Student: The target is an MmcQ-like protein from Caulobacter mirabilis: MTNSARSPRVVMVRSDPSGSRLEPRNEGPPMTHADIRALALSLPEAEELPHFDRPSFRVRGKIFITLPPSKDGRDLVVLKLPPIVKESLQQTDPDAIVSLGAWEKPGSGWTQLDIGRMDSETLADLVRLAWRQVAPKRLIAGRANDRDL

The starting binder is an antibody Fv: VH: DVQLQESGPSLVKPSQTLSLTCSVTGDSITSTDWSWIRKFPGNRLEYMGFVYSDGTVNYNPSLKSRISITRDTSKNQYYLDLNSVTTEDTATYYCANGGLNYWGQGTLVTVSA VL: DIVLTQSPATLSVTPGNSVSLSCRASQSIDDFLHWYQQKSHESPRLLIKYADELESGIPSRFSGSGSGTDFTLSINSVETEDFGMYFCQQDISWPMTFGGGTKLEIK

A model of the two together, with the target as the first chain:
Amino acid sequence: MTNSARSPRVVMVRSDPSGSRLEPRNEGPPMTHADIRALALSLPEAEELPHFDRPSFRVRGKIFITLPPSKDGRDLVVLKLPPIVKESLQQTDPDAIVSLGAWEKPGSGWTQLDIGRMDSETLADLVRLAWRQVAPKRLIAGRANDRDL
Amino acid sequence: DVQLQESGPSLVKPSQTLSLTCSVTGDSITSTDWSWIRKFPGNRLEYMGFVYSDGTVNYNPSLKSRISITRDTSKNQYYLDLNSVTTEDTATYYCANGGLNYWGQGTLVTVSA
Amino acid sequence: DIVLTQSPATLSVTPGNSVSLSCRASQSIDDFLHWYQQKSHESPRLLIKYADELESGIPSRFSGSGSGTDFTLSINSVETEDFGMYFCQQDISWPMTFGGGTKLEIK
Repeated sequence: MTNSARSPRVVMVRSDPSGSRLEPRNEGPPMTHADIRALALSLPEAEELPHFDRPSFRVRGKIFITLPPSKDGRDLVVLKLPPIVKESLQQTDPDAIVSLGAWEKPGSGWTQLDIGRMDSETLADLVRLAWRQVAPKRLIAGRANDRDL
Repeated sequence: DVQLQESGPSLVKPSQTLSLTCSVTGDSITSTDWSWIRKFPGNRLEYMGFVYSDGTVNYNPSLKSRISITRDTSKNQYYLDLNSVTTEDTATYYCANGGLNYWGQGTLVTVSA
Repeated sequence: DIVLTQSPATLSVTPGNSVSLSCRASQSIDDFLHWYQQKSHESPRLLIKYADELESGIPSRFSGSGSGTDFTLSINSVETEDFGMYFCQQDISWPMTFGGGTKLEIK
């Protein structure tokens, strides 16, 4: 069961122009920049600081999330993820991945996502995972239940 | 707010190494990627290279092995070294952030005997 | 390397009129095309990112359009402070490249 097992979810089947049957998906309202901001700031020692033209979220100066300006009416997020997680998202959510172009570093976990194309529970888990990439080990070790993050 | 400032010599002799410093204030240089760009006489711009937030580098192949970009995180500075310069390296040199929306004011370097 | 070809090389305009500047890429760059203004004795200034997204603080008389290989910067009702050089730049692939520029000058 997922972290939301007590709340039944509306299962939506997306239309597919090819005519093939699509698998059911977990659909909630997409997260917003405000939702991501609130979640990021709820994490231990997380601080918001300006990063050029966008907000950044940091633990002891180390960025784990930035919120780029909207692109083509789409809200974006950049997260520091483990490289294997980025590779998994490229397979499972390819339409949510937004290329960093020439700034892509092979083997890097820095990942830009179209928020509107991400399942909100999955994106929330990715926010917490990004925090883990920069958080001191003592903050991680002191957490008996990651649900509270 | 983030500010960038280039510094270094304005005159370099052919065959020497051109060395420039970019001083960054307002944020740590480990927070993002940082670039060197130059503008030749005649308004041609060339993107020379950049350093990633983790300290690794990416160089324009046109500069081959002549270019080196390094940084000193304790001074919040990053550097350009361009070896074996010729008069063709005369240009205004700029440092900038990865998004190229924050630039230094530029420094003219003349390569002349 | 991806070549960006800007045209015209020079564009003379009377203030109050509108203009369009062209940038064409040698291969598709999707929307990874950015526009810069550079006035005499100044550093380049980002105007438009990702083909059509206005940078914060840039007047709304500037706009961009296009995707793929053909891009346009438009300036509605040119003002005297708009004269100078305009460059397009791509960052879809390394090395990042700039166009040769368009000089916008008073007619």

Where do they meet?

Tutor: Mainly at three stretches of the target: around His51 and Phe52, around Lys71, and from Ser99 to Lys105. Binder residues carry HC or LC, for heavy or light chain, and the rest are the target's. Numbering is sequential along each chain. All structures and binding effects here are computed, not measured. Each trial is compared with the baseline, the best design so far.

Student: HC Leu100, in CDR-H3, has no lasting contact with the target. Is HC Leu100 to Tyr good or bad for binding?

Tutor: Good, by prediction, and it enters the baseline. The pose shifts, and the tyrosine lies against Trp103 and hydrogen-bonds to it. Its ring and hydroxyl probably offer contacts that leucine cannot.

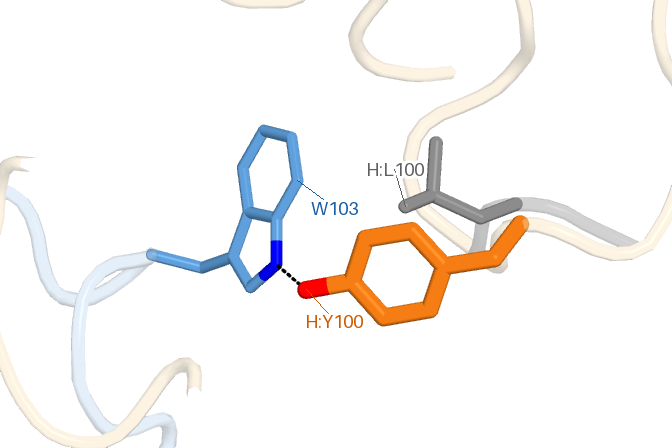
HC Leu100 to Tyr beside Trp103, with the old side chain gray, the new one orange and the target blue. Each close-up shows one of several predicted models, with close polar atoms joined by dashes; the description keeps to bonds found in a majority of the models.

Student: HC Thr32, in CDR-H1, rests against His51 and Phe52. Is HC Thr32 to Asp favourable?

Tutor: No, it is predicted to be unfavourable, so the threonine stays. The pose moves, but aspartate touches both residues and contacts appear elsewhere, so contacts don't explain the loss. Perhaps a charge is costly beside those rings.

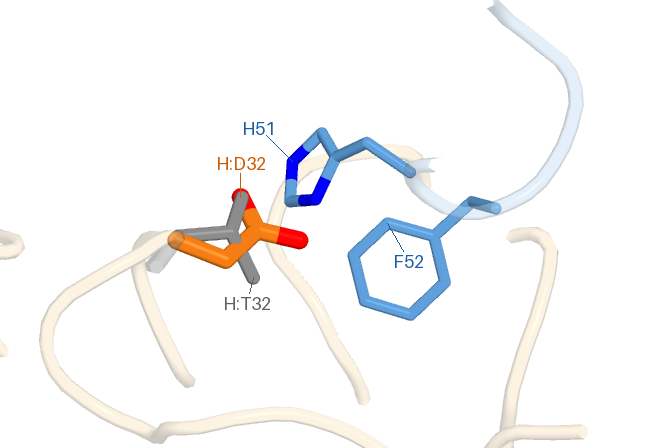
HC Thr32 to Asp, with His51 and Phe52.

Student: HC Trp34 in CDR-H1 touches Phe52, and LC Phe32 in CDR-L1 covers Ser99 and Gly101. With HC Trp34 to Ser and LC Phe32 to Val, is binding up, down or flat?

Tutor: Far down in the prediction, and neither is kept. No reliable pose emerges. Losing two large rings may strip away packing or unsettle the loops, but neither mutation can be blamed individually.

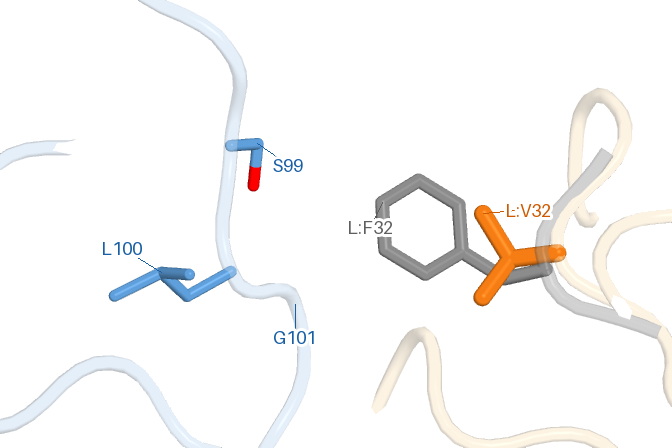
LC Phe32 to Val, overlaid on the earlier pose, with Ser99, Leu100 and Gly101.

Student: Back to HC Thr32, against His51 and Phe52. Is HC Thr32 to Pro good or bad?

Tutor: Very bad, as modelled, and it is dropped. The binder cannot be placed with confidence. Proline restricts the backbone and lacks an amide hydrogen, which may distort CDR-H1. Threonine fares better than either replacement.

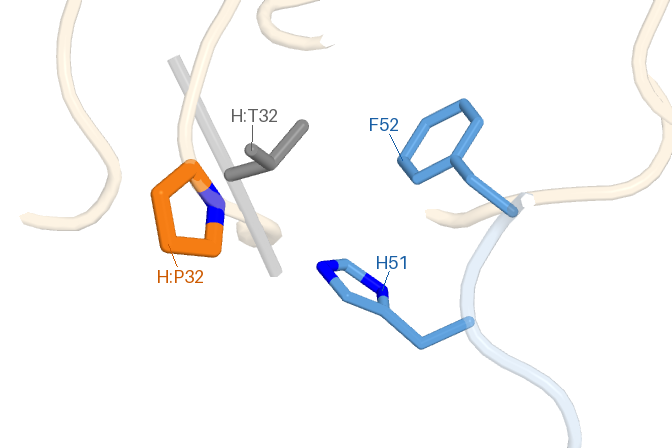
HC Thr32 to Pro, overlaid on the earlier pose, with His51 and Phe52.

Student: HC Ser31 in CDR-H1 grazes His51, Arg58 and Ile63, while HC Gly99 in CDR-H3 has no stable contact. Are HC Ser31 to Asn and HC Gly99 to Pro favourable together?

Tutor: Yes, the predicted gain is large, and both join the baseline. HC Asn31 hydrogen-bonds to the backbone of Gly61 and leans on Ile63, while HC Pro99 meets Trp103. The pose shifts: HC Tyr100 leaves Trp103 for His51, Phe52 and Arg54, and HC Trp34 loses Phe52. Asparagine's longer reach and proline's stiffness could both help, but their shares can't be separated.

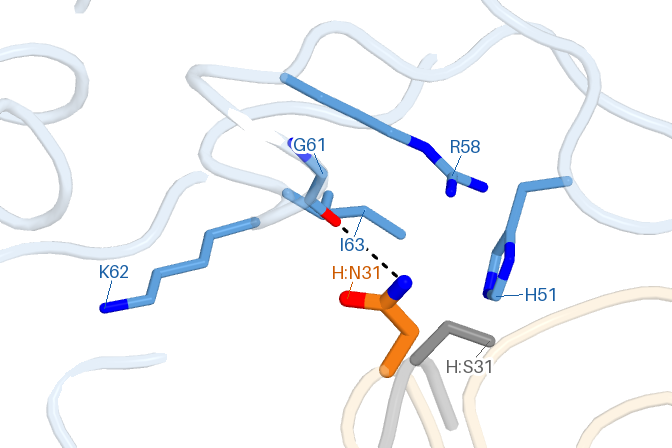
HC Ser31 to Asn, with His51, Arg58, Gly61, Lys62 and Ile63.

Student: HC Ser53, in CDR-H2, only brushes Trp110. Up, down or flat for HC Ser53 to Gly?

Tutor: Flat, by prediction, so the baseline stands. Glycine makes no regular contact, and the serine's faint one probably contributes little.

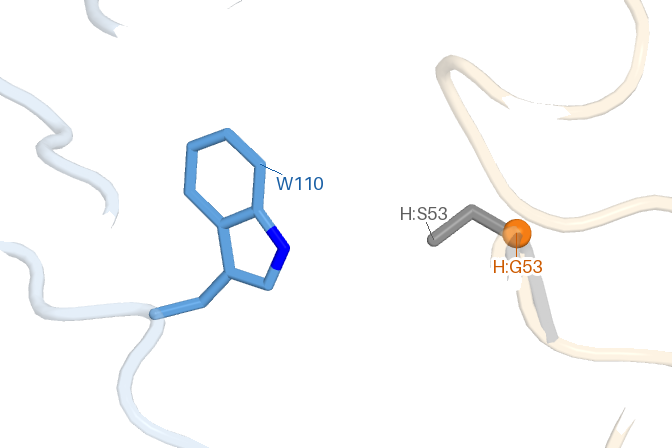
HC Ser53 to Gly, with Trp110.

Student: Its neighbour HC Tyr52 lies against Lys105. Is HC Tyr52 to Trp good or bad?

Tutor: Good for predicted binding, and it is carried forward. Tryptophan spans Trp103, Glu104 and Lys105, and LC Phe32 gains contact with the target's Leu100. The broader ring probably covers more of this loop, including the hydrocarbon stem of the lysine.

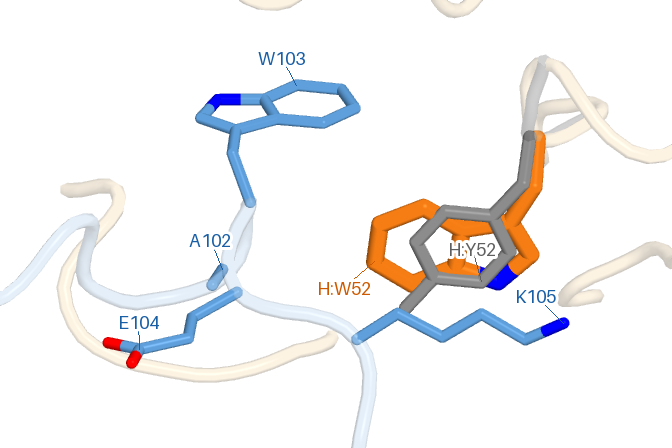
HC Tyr52 to Trp, with Ala102, Trp103, Glu104 and Lys105.

Student: HC Ser35 just reaches Trp103, and HC Pro99 sits against it. Is the pair HC Ser35 to Thr and HC Pro99 to Leu favourable?

Tutor: No, the prediction is unfavourable, and neither is retained. Both new residues touch Trp103, but HC Tyr47 loses its contact there and HC Tyr100 loses a hydrogen bond to His51. Crowding or a looser CDR-H3 might be responsible; the trial doesn't distinguish them.

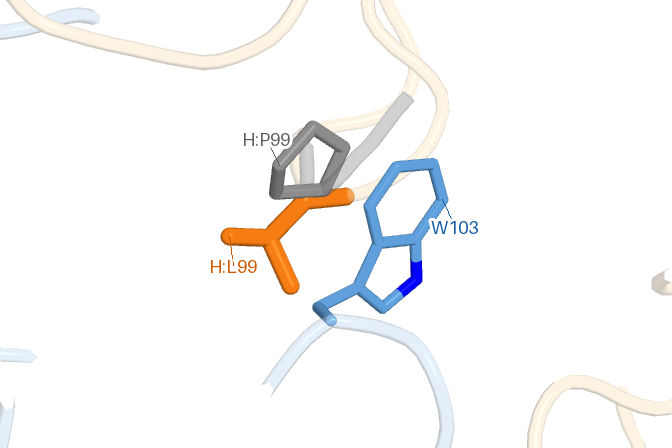
HC Pro99 to Leu, with Trp103.

Student: LC Ile92, in CDR-L3, forms a backbone-to-backbone hydrogen bond with Ala102. Up, down or flat for LC Ile92 to Lys?

Tutor: Predicted binding is flat, and isoleucine stays. Lysine makes the same bond, as you might expect when only main-chain atoms are involved.

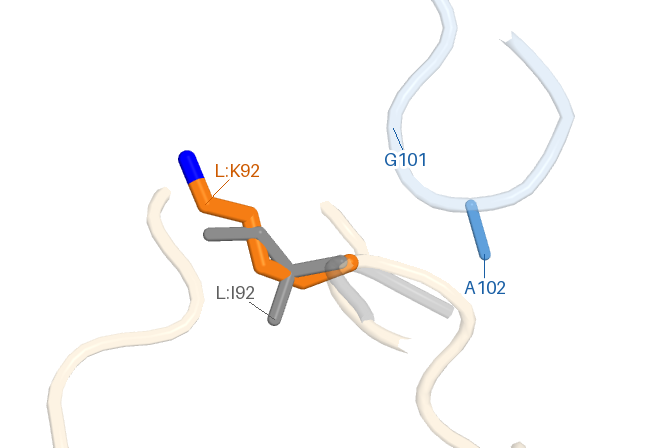
LC Ile92 to Lys, with Gly101 and Ala102.

Student: LC Tyr50, in CDR-L2, rests on Lys71. Is LC Tyr50 to Trp good or bad?

Tutor: Neither, as modelled, so it isn't adopted. Tryptophan also rests on Lys71, and its extra surface apparently finds nothing more to hold.

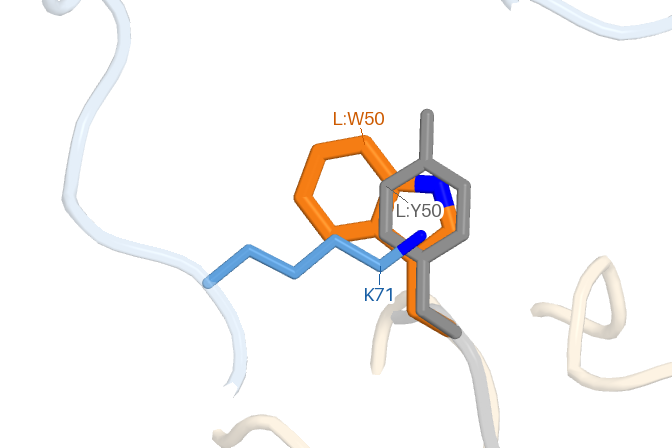
LC Tyr50 to Trp, with Lys71.

Student: In the same loop, LC Glu53 touches Lys71 but sits near the like-charged Asp72. Is LC Glu53 to Leu favourable?

Tutor: It is predicted to be neutral, leaving the baseline unchanged. Leucine removes the like-charge pairing but hardly reaches Lys71. The effects may cancel, or both may be small.

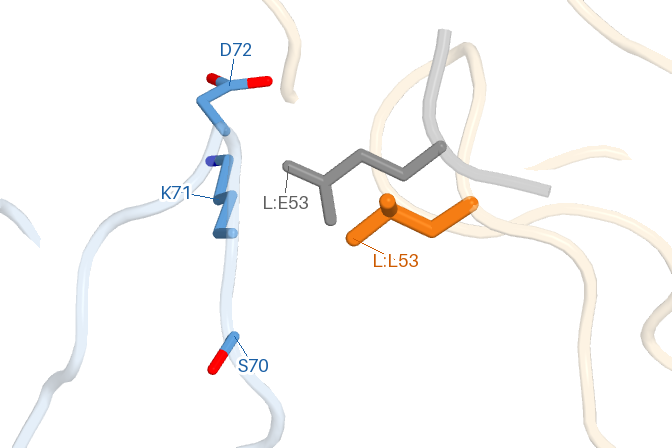
LC Glu53 to Leu, with Ser70, Lys71 and Asp72.

Student: LC Asp31, in CDR-L1, forms a salt bridge with Lys71 and lies near Asp72, while LC Ile92 bonds to Ala102. Up, down or flat for LC Asp31 to Glu with LC Ile92 to Thr?

Tutor: Flat in the prediction, and neither is kept. Threonine preserves the backbone bond. Glutamate loses both the bridge and the nearby repulsion, and LC Tyr50 loses Lys71. That suggests the Lys71 contacts add little overall.

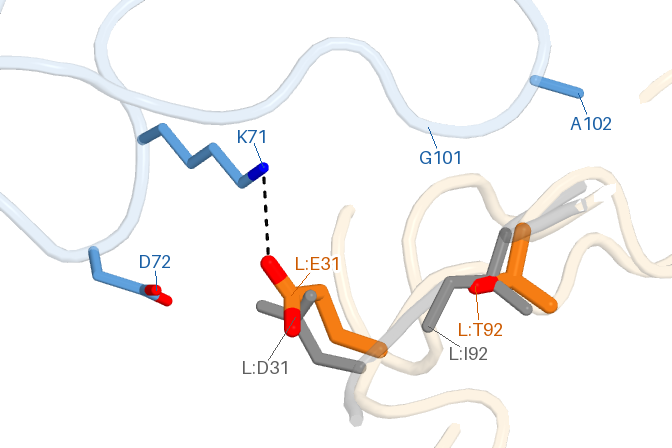
LC Asp31 to Glu and LC Ile92 to Thr, with Lys71, Asp72, Gly101 and Ala102.

Student: HC Gly98, in CDR-H3, skims Trp103. Is HC Gly98 to Leu good or bad?

Tutor: Bad, by prediction, so glycine remains. Leucine still only skims Trp103, while HC Asn97 loses Phe52 and LC Lys49 loses its salt bridge with Asp53. The loop may need glycine's small size or backbone freedom.

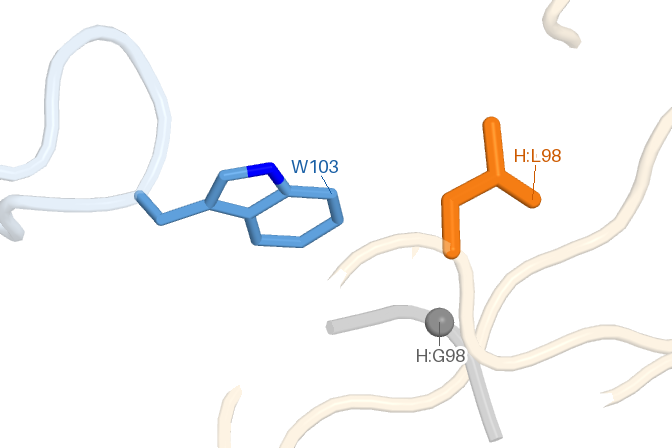
HC Gly98 to Leu, with Trp103.

Student: LC Ser93, in CDR-L3, has marginal contact with Ala102. Is LC Ser93 to Tyr favourable?

Tutor: Neutral for computed binding, and it isn't taken up. Tyrosine's contact is just as marginal, so the ring probably lies outside the useful interface.

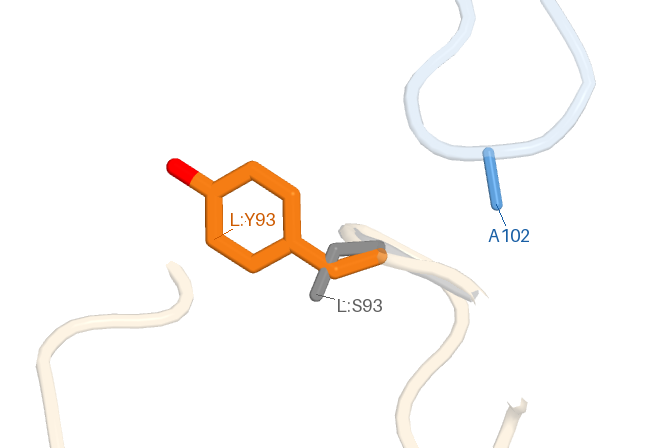
LC Ser93 to Tyr, with Ala102.

Student: LC Asp91 touches Trp103 and hydrogen-bonds to it. Like LC Ile92, it also bonds backbone to backbone with Ala102. Up, down or flat for LC Asp91 to Ala with LC Ile92 to Lys?

Tutor: Flat, as predicted, and the baseline holds. Both backbone bonds survive, but alanine loses the Trp103 contacts. Since the lysine is neutral alone, the aspartate side chain appears dispensable.

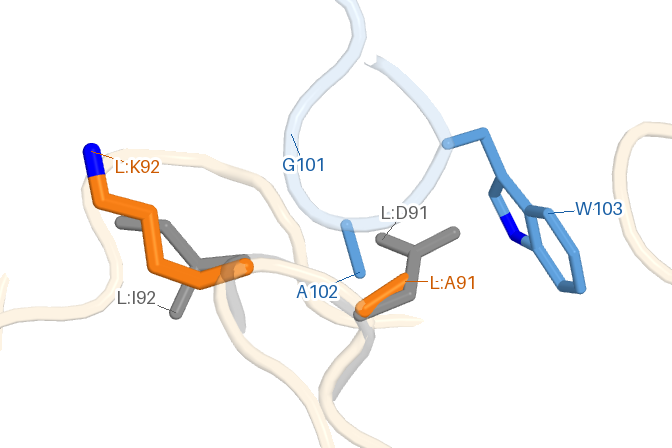
LC Asp91 to Ala and LC Ile92 to Lys, with Gly101, Ala102 and Trp103.

Student: HC Asp33 in CDR-H1 lies against Trp103, and LC Tyr50 against Lys71. Good or bad: HC Asp33 to Glu with LC Tyr50 to Gly?

Tutor: Neither, by prediction, so both are left out. Glutamate keeps the Trp103 contact, glycine nearly loses Lys71, and LC Lys49 comes near the like-charged Arg54. Unless the mutations offset each other, the LC Tyr50 ring matters little.

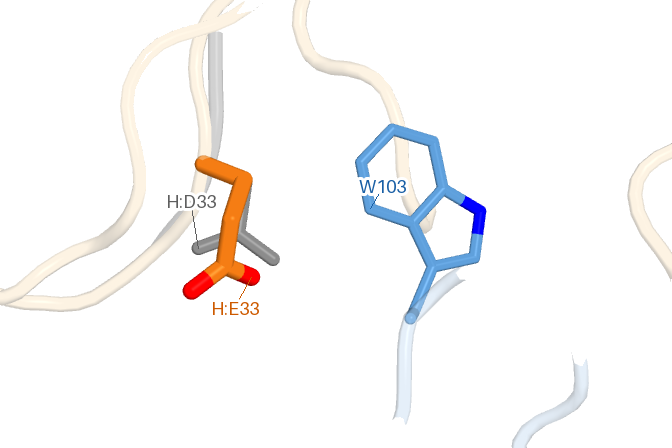
HC Asp33 to Glu, with Trp103.

Student: Which design comes out best?

Tutor: The one combining HC Ser31 to Asn, HC Tyr52 to Trp, HC Gly99 to Pro and HC Leu100 to Tyr. It is predicted to bind far better than the start, with a confidently modelled interface: VH: DVQLQESGPSLVKPSQTLSLTCSVTGDSITNTDWSWIRKFPGNRLEYMGFVWSDGTVNYNPSLKSRISITRDTSKNQYYLDLNSVTTEDTATYYCANGPYNYWGQGTLVTVSA VL: DIVLTQSPATLSVTPGNSVSLSCRASQSIDDFLHWYQQKSHESPRLLIKYADELESGIPSRFSGSGSGTDFTLSINSVETEDFGMYFCQQDISWPMTFGGGTKLEIK

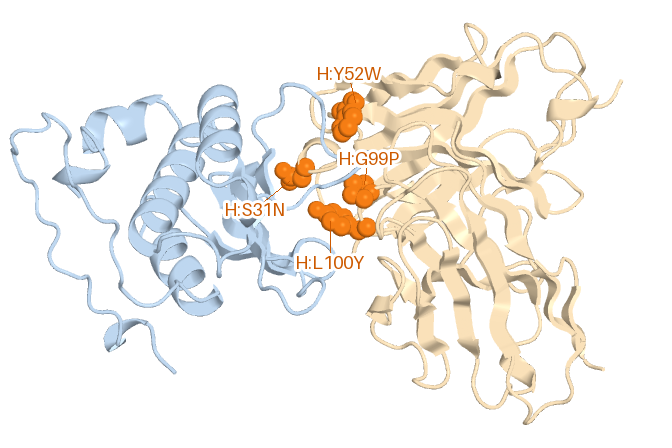
The final complex, with the target pale blue, the binder pale orange and the changed side chains as orange spheres.

Student: What does this target want from a binder?

Tutor: The predictions favour ring-shaped side chains around two patches. At Trp103 to Lys105, they favour the broad HC Trp52, alongside HC Pro99, HC Tyr47 and HC Phe50, with HC Asp54 pairing with Lys105. At His51 and Phe52, they favour HC Tyr100, which both packs and hydrogen-bonds, and the small, uncharged HC Thr32. Nearby, the polar HC Asn31 reaches Gly61, though its benefit is seen only together with HC Pro99.

The light chain looks more tolerant. LC positions 91 and 92 seem to hold Ala102 through their backbones, and no mutation around Lys71 brings a predicted gain.

The predictions argue against aspartate or proline at HC Thr32, leucine's bulk at HC Gly98, pairing HC Ser35 to Thr with HC Pro99 to Leu, and shrinking HC Trp34 and LC Phe32 together. A larger side chain seems to help only where it reaches more of the target without disturbing the contacts that hold the pose.